The target is a type II TA system antitoxin of the MqsA family, from Pseudomonas.

Target sequence: MSSVEKCPCCGAKEAWTKFSEETQEFGPTSSHFSVDDLSGGRCLKCGEELFSPESNKKIVTAINDANRKKNADFVKNVRKNKIGITQGEAVKYLSGGGHNAFSRYENAEVSIPKPLLILMHVLDKEPHLYEEIKKMRVRA

Starting binder: MIELTKYLFAKKGKSIEELFKEVIKGKKVTIEPELIPLDDEYGFVKFTVTIKSDDEDEEYEGLRAYFKFIKKLRKKYGLDDKSK

Co-folded model of the target and the binder:
């Protein structure tokens, strides 16, 4: 009796079970992704579930990877189609860093620093501000 | 000690940005929400429960409180299942 798992959500007796090695789907249709090898607890009756700490690490990583890919597509679109500059110009006037920095951002190889991402959101709405940024000649 | 997570899906908006204020810190039970961005329109709300107890009854009651809290917040913020 004490070894019987009661669901903490719905109260069903003998319903709370463990799952492992499960693939689950996350996100909306536009940003849908799957995560493999998940584990946790689930209720056989109400379907409510909780993830283990190991699975949490995988899920957070997958969300961050999906976000990085979306941000990469976004900054490429702003640079190429809204401002109309090369990756080299973007390094020179926007991001700084090595000559490959913007290429790495746009290929989702590294995370875009938050200040740069915010700047690109501003330029998405107000692309003409790029010319004002060039005038600042800020050294990175 | 137990640490478990649940993920709910959220459309971004001004009220969801205040989610960090919904933290519950008790003596043995902590419930922490966190908004994790996905794209320009959507993010996930990660709800982490930490229960600092070796007593199975206290662990169970902590999880009960956690699910009641999540149910309340799903309604308040219009949160959805982790997949649409």
């Amino acid at each position: 009796m004490s070894s019987v798992e009661k669901c903490p959500c719905c109260g069903a007796k003998e319903a709370w079970t463990k799952f492992s090695e499960e693939t689950q789907e996350f996100g909306p249709t536009s940003s849908h992704f799957s995560v493999d090898d998940l584990s946790g607890g689930r209720c056989l009756k109400c379907g409510e579930e909780l993830f283990s700490p190991e699975s949490n690490k995988k899920i957070v990583t997958a969300i961050n990877d999906a976000n990085r890919k979306k941000n990469a597509d976004f900054v490429k679109n702003v640079r190429k189609n809204k401002i109309g500059i090369t990756q080299g110009e973007a390094v020179k006037y926007l991001s700084g860093g090595g000559h490959n920095a913007f290429s790495r951002y746009e290929n989702a190889e590294v995370s875009i620093p938050k200040p740069l991402l915010i700047l690109m959101h501003v330029l998405d709405k107000e692309p003409h501000l790029y010319e004002e940024i060039k005038k600042m000649r800020v050294r990175a | 000690m137990i640490e478990l997570t649940k993920y709910l899906f959220a459309k971004k908006g001004k009220s969801i940005e205040e989610l960090f204020k919904e933290v519950i810190k008790g003596k043995k039970v902590t419930i922490e929400p966190e908004l994790i961005p996905l794209d320009d329109e959507y993010g996930f709300v990660k709800f982490t429960v930490t229960i600092k107890s070796d007593d199975e009854d206290e662990e169970y009651e902590g999880l009960r409180a956690y699910f009641k809290f999540i149910k309340k917040l799903r309604k308040k913020y219009g949160l959805d299942d982790k997949s649409k």

All structures and binding outcomes here were computed, not measured.

## Step 1

With Pro37→Phe + Glu56→Tyr + Tyr60→Ile, the binder was predicted to bind far more loosely, and the starting design remained the incumbent. No reliable pose emerged. Binder Tyr60 had lain against target Lys6, Cys7 and Pro8, hydrogen-bonding to the Cys7 backbone. Positions 37 and 56 had contributed little, so losing that ring and hydroxyl was a plausible cause.

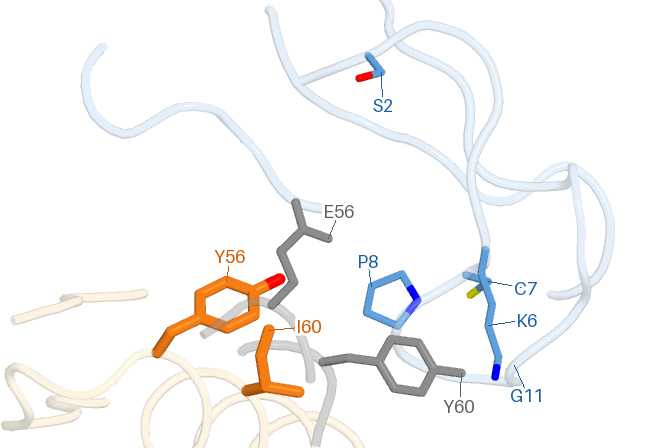
Tyr60→Ile and Glu56→Tyr near target Lys6, Cys7 and Pro8, with old side chains gray, new ones orange and target residues blue. These views use one predicted model apiece and draw its polar contacts as dashes; the discussion ignores those that don't recur across predictions.

## Step 2

Checked in silico, Lys27→Glu + Tyr66→His + Lys84→Arg looked like an upgrade and became the incumbent. The contacts did not explain why. Binder position 27 stayed off the interface, His66 rested on target Leu50 as tyrosine had, and Arg84 only grazed target Gly27 and Thr29, losing a backbone hydrogen bond.

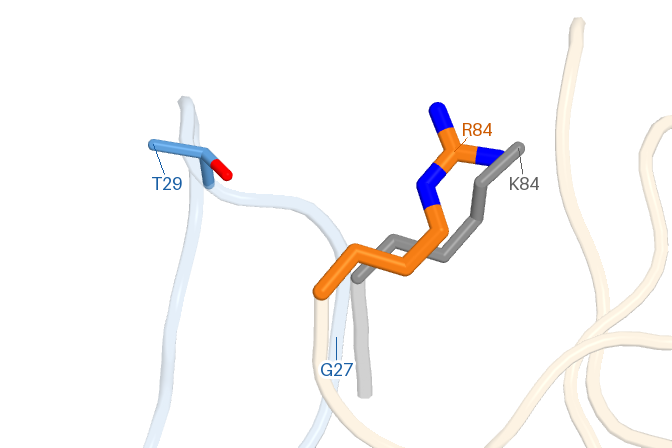
Lys84→Arg beside target Gly27 and Thr29.

## Step 3

For Thr5→Ser + Tyr7→Phe, expected binding was far weaker than the incumbent's, with no dependable pose. In the binder's first strand, Thr5 had paired backbones with target Phe51 and touched Asn56. Tyr7 had packed against target Phe51, Ile59 and Ile63 while hydrogen-bonding to Asn56. The swaps removed only a methyl and a hydroxyl, suggesting that at least one mattered greatly.

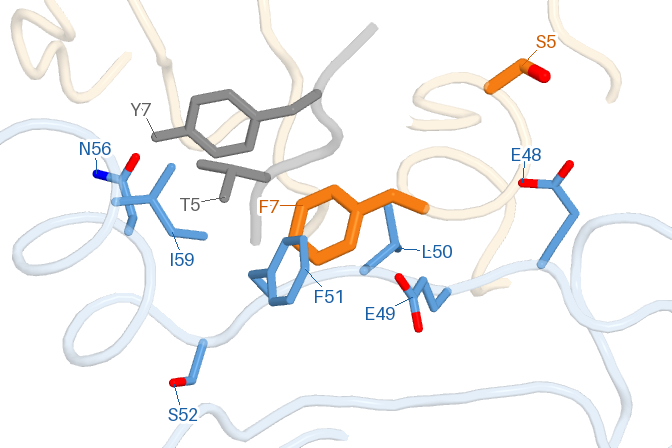
Thr5→Ser and Tyr7→Phe, overlaid on the incumbent's pose, near target Phe51, Asn56 and Ile59.

## Step 4

Lys46→Tyr + Arg64→Val was predicted to loosen binding severely and yielded no trustworthy pose. Binder Lys46 had only brushed target Asn56 and Val60, and Arg64 target Pro8, so lost contacts explained little. Valine's poor fit in helices may have disturbed the binder's second helix.

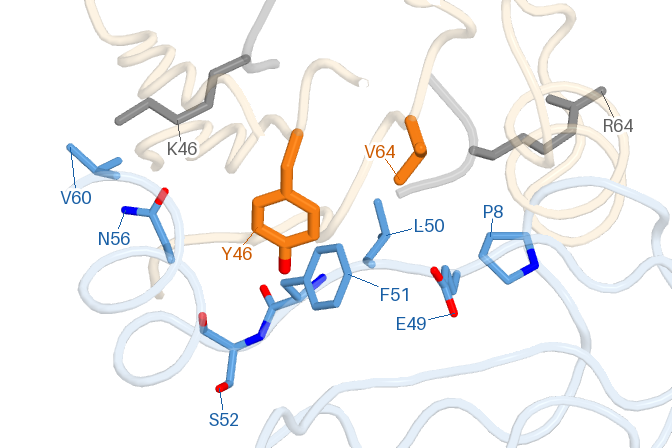
Lys46→Tyr and Arg64→Val, overlaid on the incumbent's pose, near target Pro8, Asn56 and Val60.

## Step 5

In the model, Lys6→Glu + Tyr60→Glu + Leu63→Ile came out a downgrade. Reversing the charge at binder position 6 removed its salt bridge to target Glu48. Binder Glu60 barely reached target Lys6 and lost Pro8, which Ile63 still touched. Either glutamate could have been responsible.

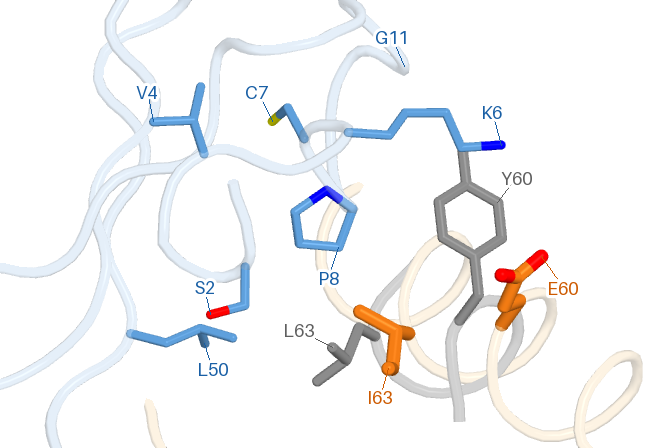
Tyr60→Glu and Leu63→Ile near target Lys6, Cys7 and Pro8.

## Step 6

We would expect Lys6→Arg + Phe44→Leu + Tyr60→Phe to bind much more weakly than the incumbent. Binder Arg6 kept the bridge to target Glu48, and Phe60 covered target Lys6, Cys7 and Pro8. The clearest loss was in the binder's third strand, where Phe44 had spanned target Phe26, Phe33 and Ile63. Leucine reached only Ile63, apparently too small for this aromatic patch.

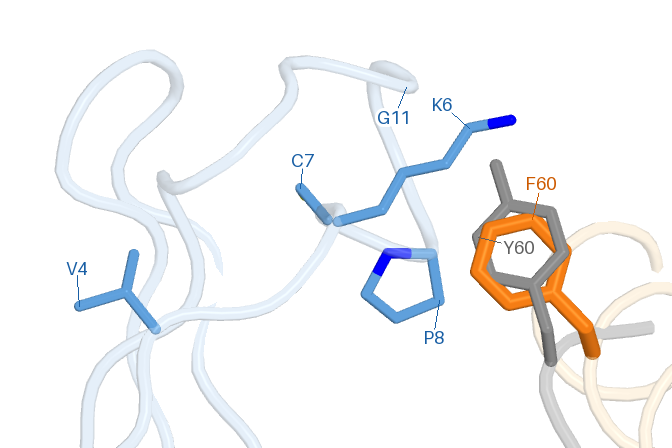
Tyr60→Phe against target Lys6, Cys7 and Pro8.

## Step 7

Glu3→Ala + Tyr60→His + Arg64→Leu gave a far looser predicted complex. Binder Leu64 gained packing on target Pro8 and Cys9, plus a backbone hydrogen bond. However, His60 kept only target Lys6, and Ala3 lost a faint touch on target Phe51 and Pro53. The smaller, more polar ring at 60 may have been a poor cover for Pro8.

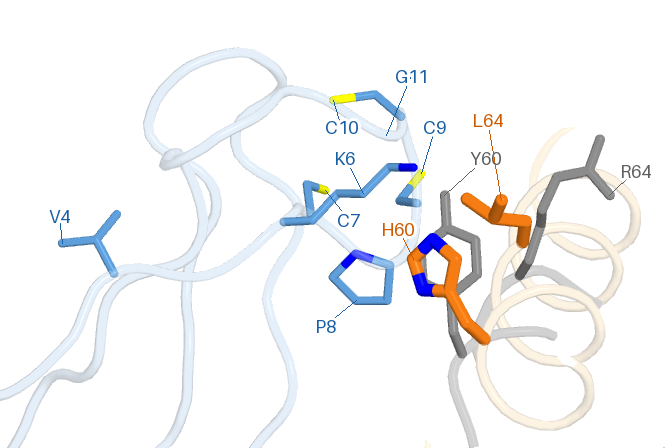
Tyr60→His and Arg64→Leu near target Lys6, Pro8 and Cys9.

## Step 8

Computationally, Ile36→Leu + Phe44→Ile looked like a major downgrade. Both new side chains still met target Ile63, but binder Ile44 lost target Phe26 and Phe33, just as leucine had. The repeat suggested that this site needed an aromatic ring's reach, beyond simple hydrophobicity.

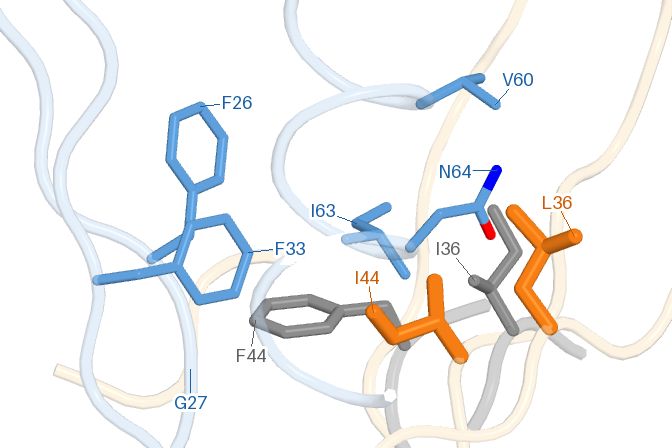
Ile36→Leu and Phe44→Ile near target Phe26, Phe33 and Ile63.

## Step 9

For Leu4→Gly + Lys82→Thr, expected binding was on par with the incumbent, which stayed. Binder Gly4 lost most of its contact with target Leu50. Thr82 gave up target Gln24, Phe51 and the Glu49 salt bridge, keeping Phe26 and the backbone bond to Gly27. Those side chains seemed dispensable, though new packing by binder Glu3 and Leu38 may have compensated.

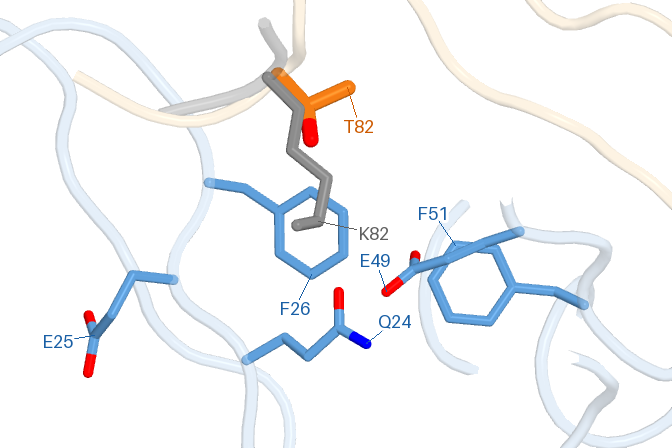
Lys82→Thr near target Gln24, Phe26 and Glu49.

## Step 10

With Glu56→Asp + Tyr60→Ile, the binder was predicted to hold the target more loosely. Binder position 56 made no lasting contact either way, whereas Ile60 lost tyrosine's packing on target Lys6 and Pro8. This supported the suspicion from step 1 that a short, branched side chain could not reach that loop.

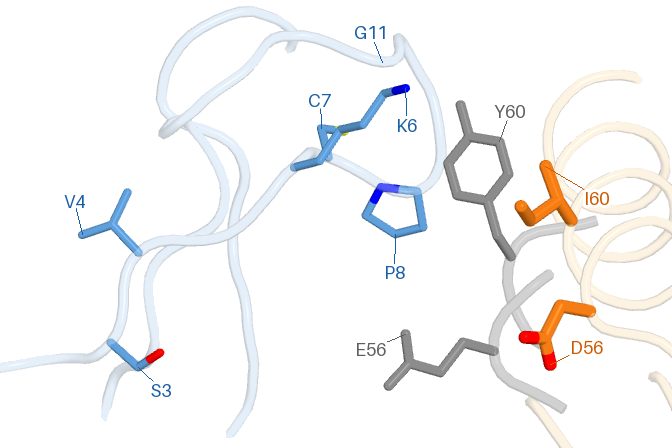
Tyr60→Ile and Glu56→Asp near target Lys6 and Pro8.

## Step 11

Phe9→Leu + Phe67→Tyr + Ser83→Arg modelled as a steep downgrade, without a credible pose. Binder Phe9 had rested on target Gly27 and Pro28, and Ser83 had skimmed the same region. Phe67 had nestled among target Pro8, Cys9, Trp16, Glu48 and Leu50, where an added hydroxyl might have been hard to accommodate.

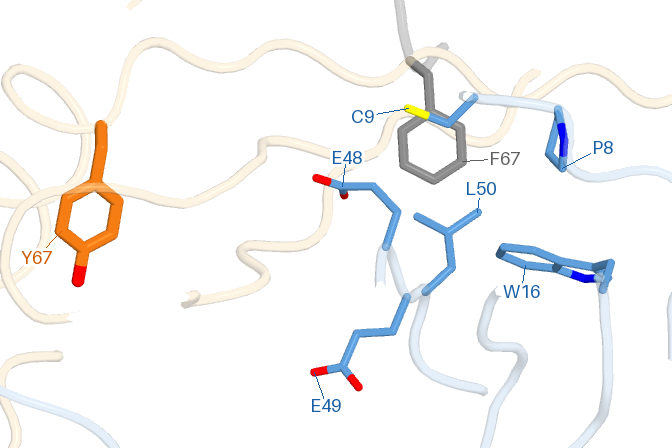
Phe67→Tyr, overlaid on the incumbent's pose, among target Pro8, Cys9, Trp16 and Leu50.

## Step 12

Binding of Phe44→Glu + Lys82→Glu was expected to be far weaker, and no convincing pose formed. One carboxylate replaced the binder ring lying on target Phe26, Phe33 and Ile63; the other replaced the partner of target Glu49. Burying charge and pairing like charges were both likely costs.

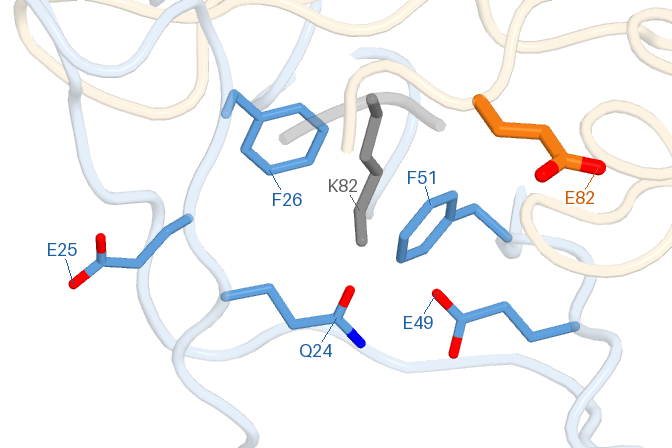
Lys82→Glu, overlaid on the incumbent's pose, near target Phe26 and Glu49.

## Step 13

Glu3→Ala + Lys6→Arg + Leu38→Ile was predicted to bind far less tightly, again with no reliable pose. The first two swaps had each appeared in variants that docked, albeit with poor outcomes. Binder Leu38 had hydrogen-bonded through its backbone to target Asn67, and a β-branched residue might have distorted that loop.

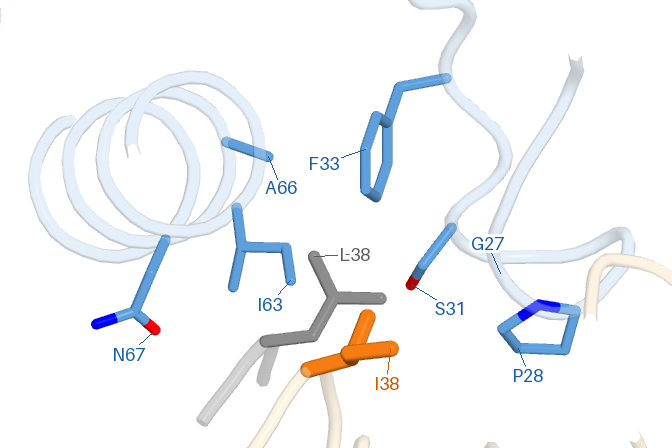
Leu38→Ile near target Pro28, Ser31 and Asn67.

## Step 14

In silico, Phe9→Leu + Ala10→Val was an upgrade and became the incumbent. Binder Leu9 kept target Gly27 and Pro28, while Val10 stayed off the interface. The gain may have been indirect: binder Leu38 settled on target Pro28, Lys71 bonded to the target Cys9 backbone, and Arg84 took over target Gln24 from Lys82. Leu9 alone was therefore unlikely to have spoiled step 11.

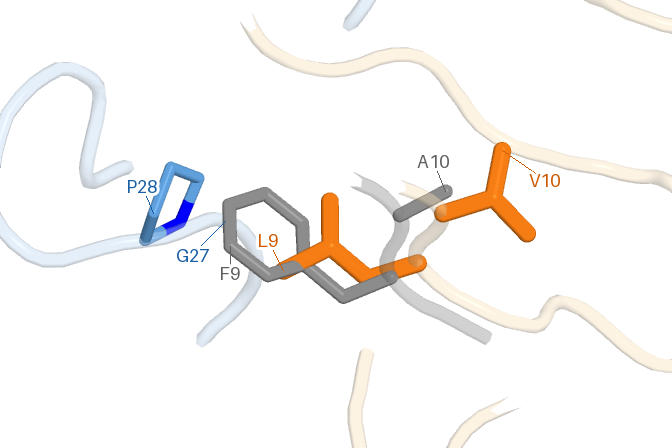
Phe9→Leu and Ala10→Val near target Gly27 and Pro28.

## Step 15

For Lys6→Arg + Ile36→Ser + Leu38→Trp, we would expect much weaker binding than the incumbent's. Binder Trp38 spread across target Pro28, Phe33, Ala66, Asn67 and Lys70, but Ser36 lost target Ile63, and Arg6 traded the Glu48 bridge for a bond to the target Glu49 backbone. Binder Thr5 and Tyr7 both let go of target Phe51, suggesting that the bulky tryptophan was accommodated at the expense of strand pairing.

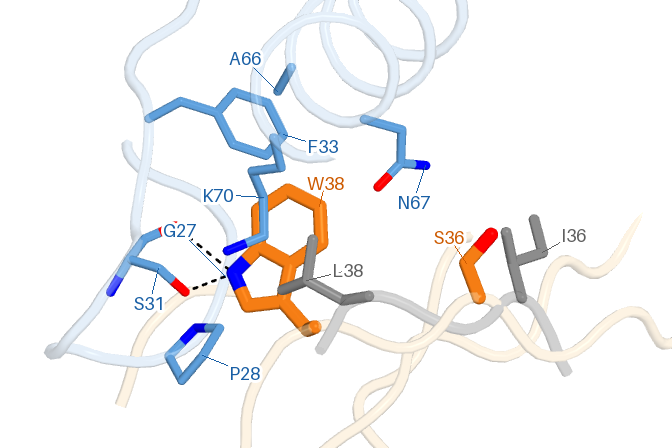
Leu38→Trp and Ile36→Ser, with the earlier binder overlaid on the new pose, near target Pro28, Phe33 and Asn67.

## Step 16

Ile16→Val + Leu35→Tyr + Asp81→Asn was predicted to bind much like the incumbent and was not kept. Binder positions 16 and 35 lay off the interface. Asn81 removed a negative charge near target Glu48 but made no contact, and any relief went unnoticed in the outcome.

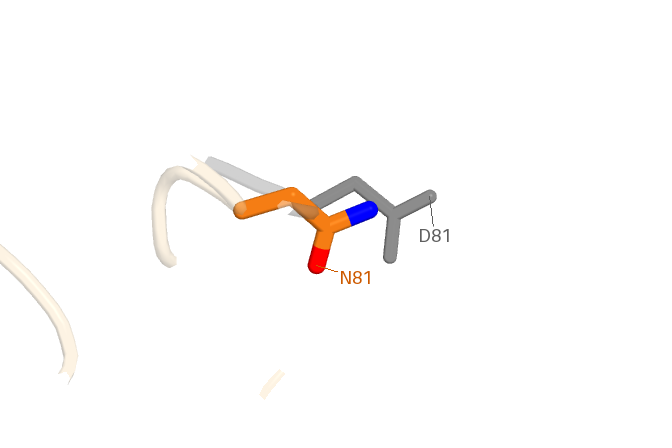
Asp81→Asn, with no target residue close enough to draw.

## The final design

The best design came from step 14 and carried Phe9→Leu + Ala10→Val + Lys27→Glu + Tyr66→His + Lys84→Arg. It had a confidently modelled interface and was predicted to bind far better than the start.

Final binder: MIELTKYLLVKKGKSIEELFKEVIKGEKVTIEPELIPLDDEYGFVKFTVTIKSDDEDEEYEGLRAHFKFIKKLRKKYGLDDKSR

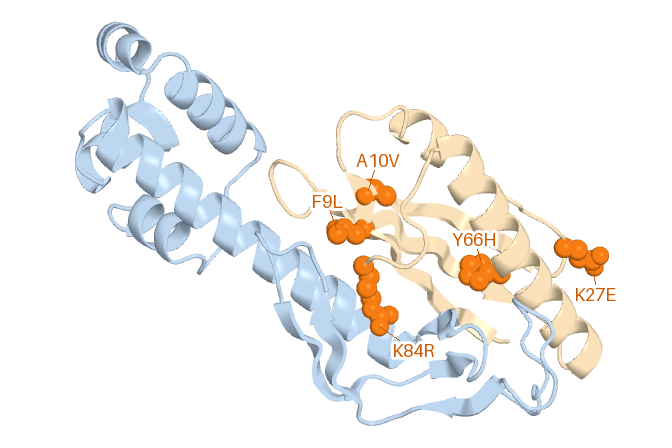
The final complex, with the target pale blue, the binder pale orange and changed side chains as orange spheres.

The predictions favored a first strand paired with target Phe51, with binder Thr5 and Tyr7 engaging Asn56 and Lys6 bridging to Glu48. They favored phenylalanine at binder 44 over target Phe26, Phe33 and Ile63, flanked by Ile36 and Leu38, and binder Tyr60 and Phe67 around target Pro8. Leucine sufficed at binder 9, and positions 4 and 82 tolerated smaller residues. Basic side chains suited the target's acidic strand: in the final model, binder Arg74 paired with target Glu48, and Arg84 with Glu49 while also contacting Gln24, Phe26 and Gly27.

Because swaps always came in groups, the cautions are inferences. The predictions disfavored aliphatic or charged residues at binder 44, replacing Tyr60, trimming Thr5 and Tyr7 together, placing acids opposite target Glu48 and Glu49, and adding bulk at binder 38 at the cost of the strand pairing.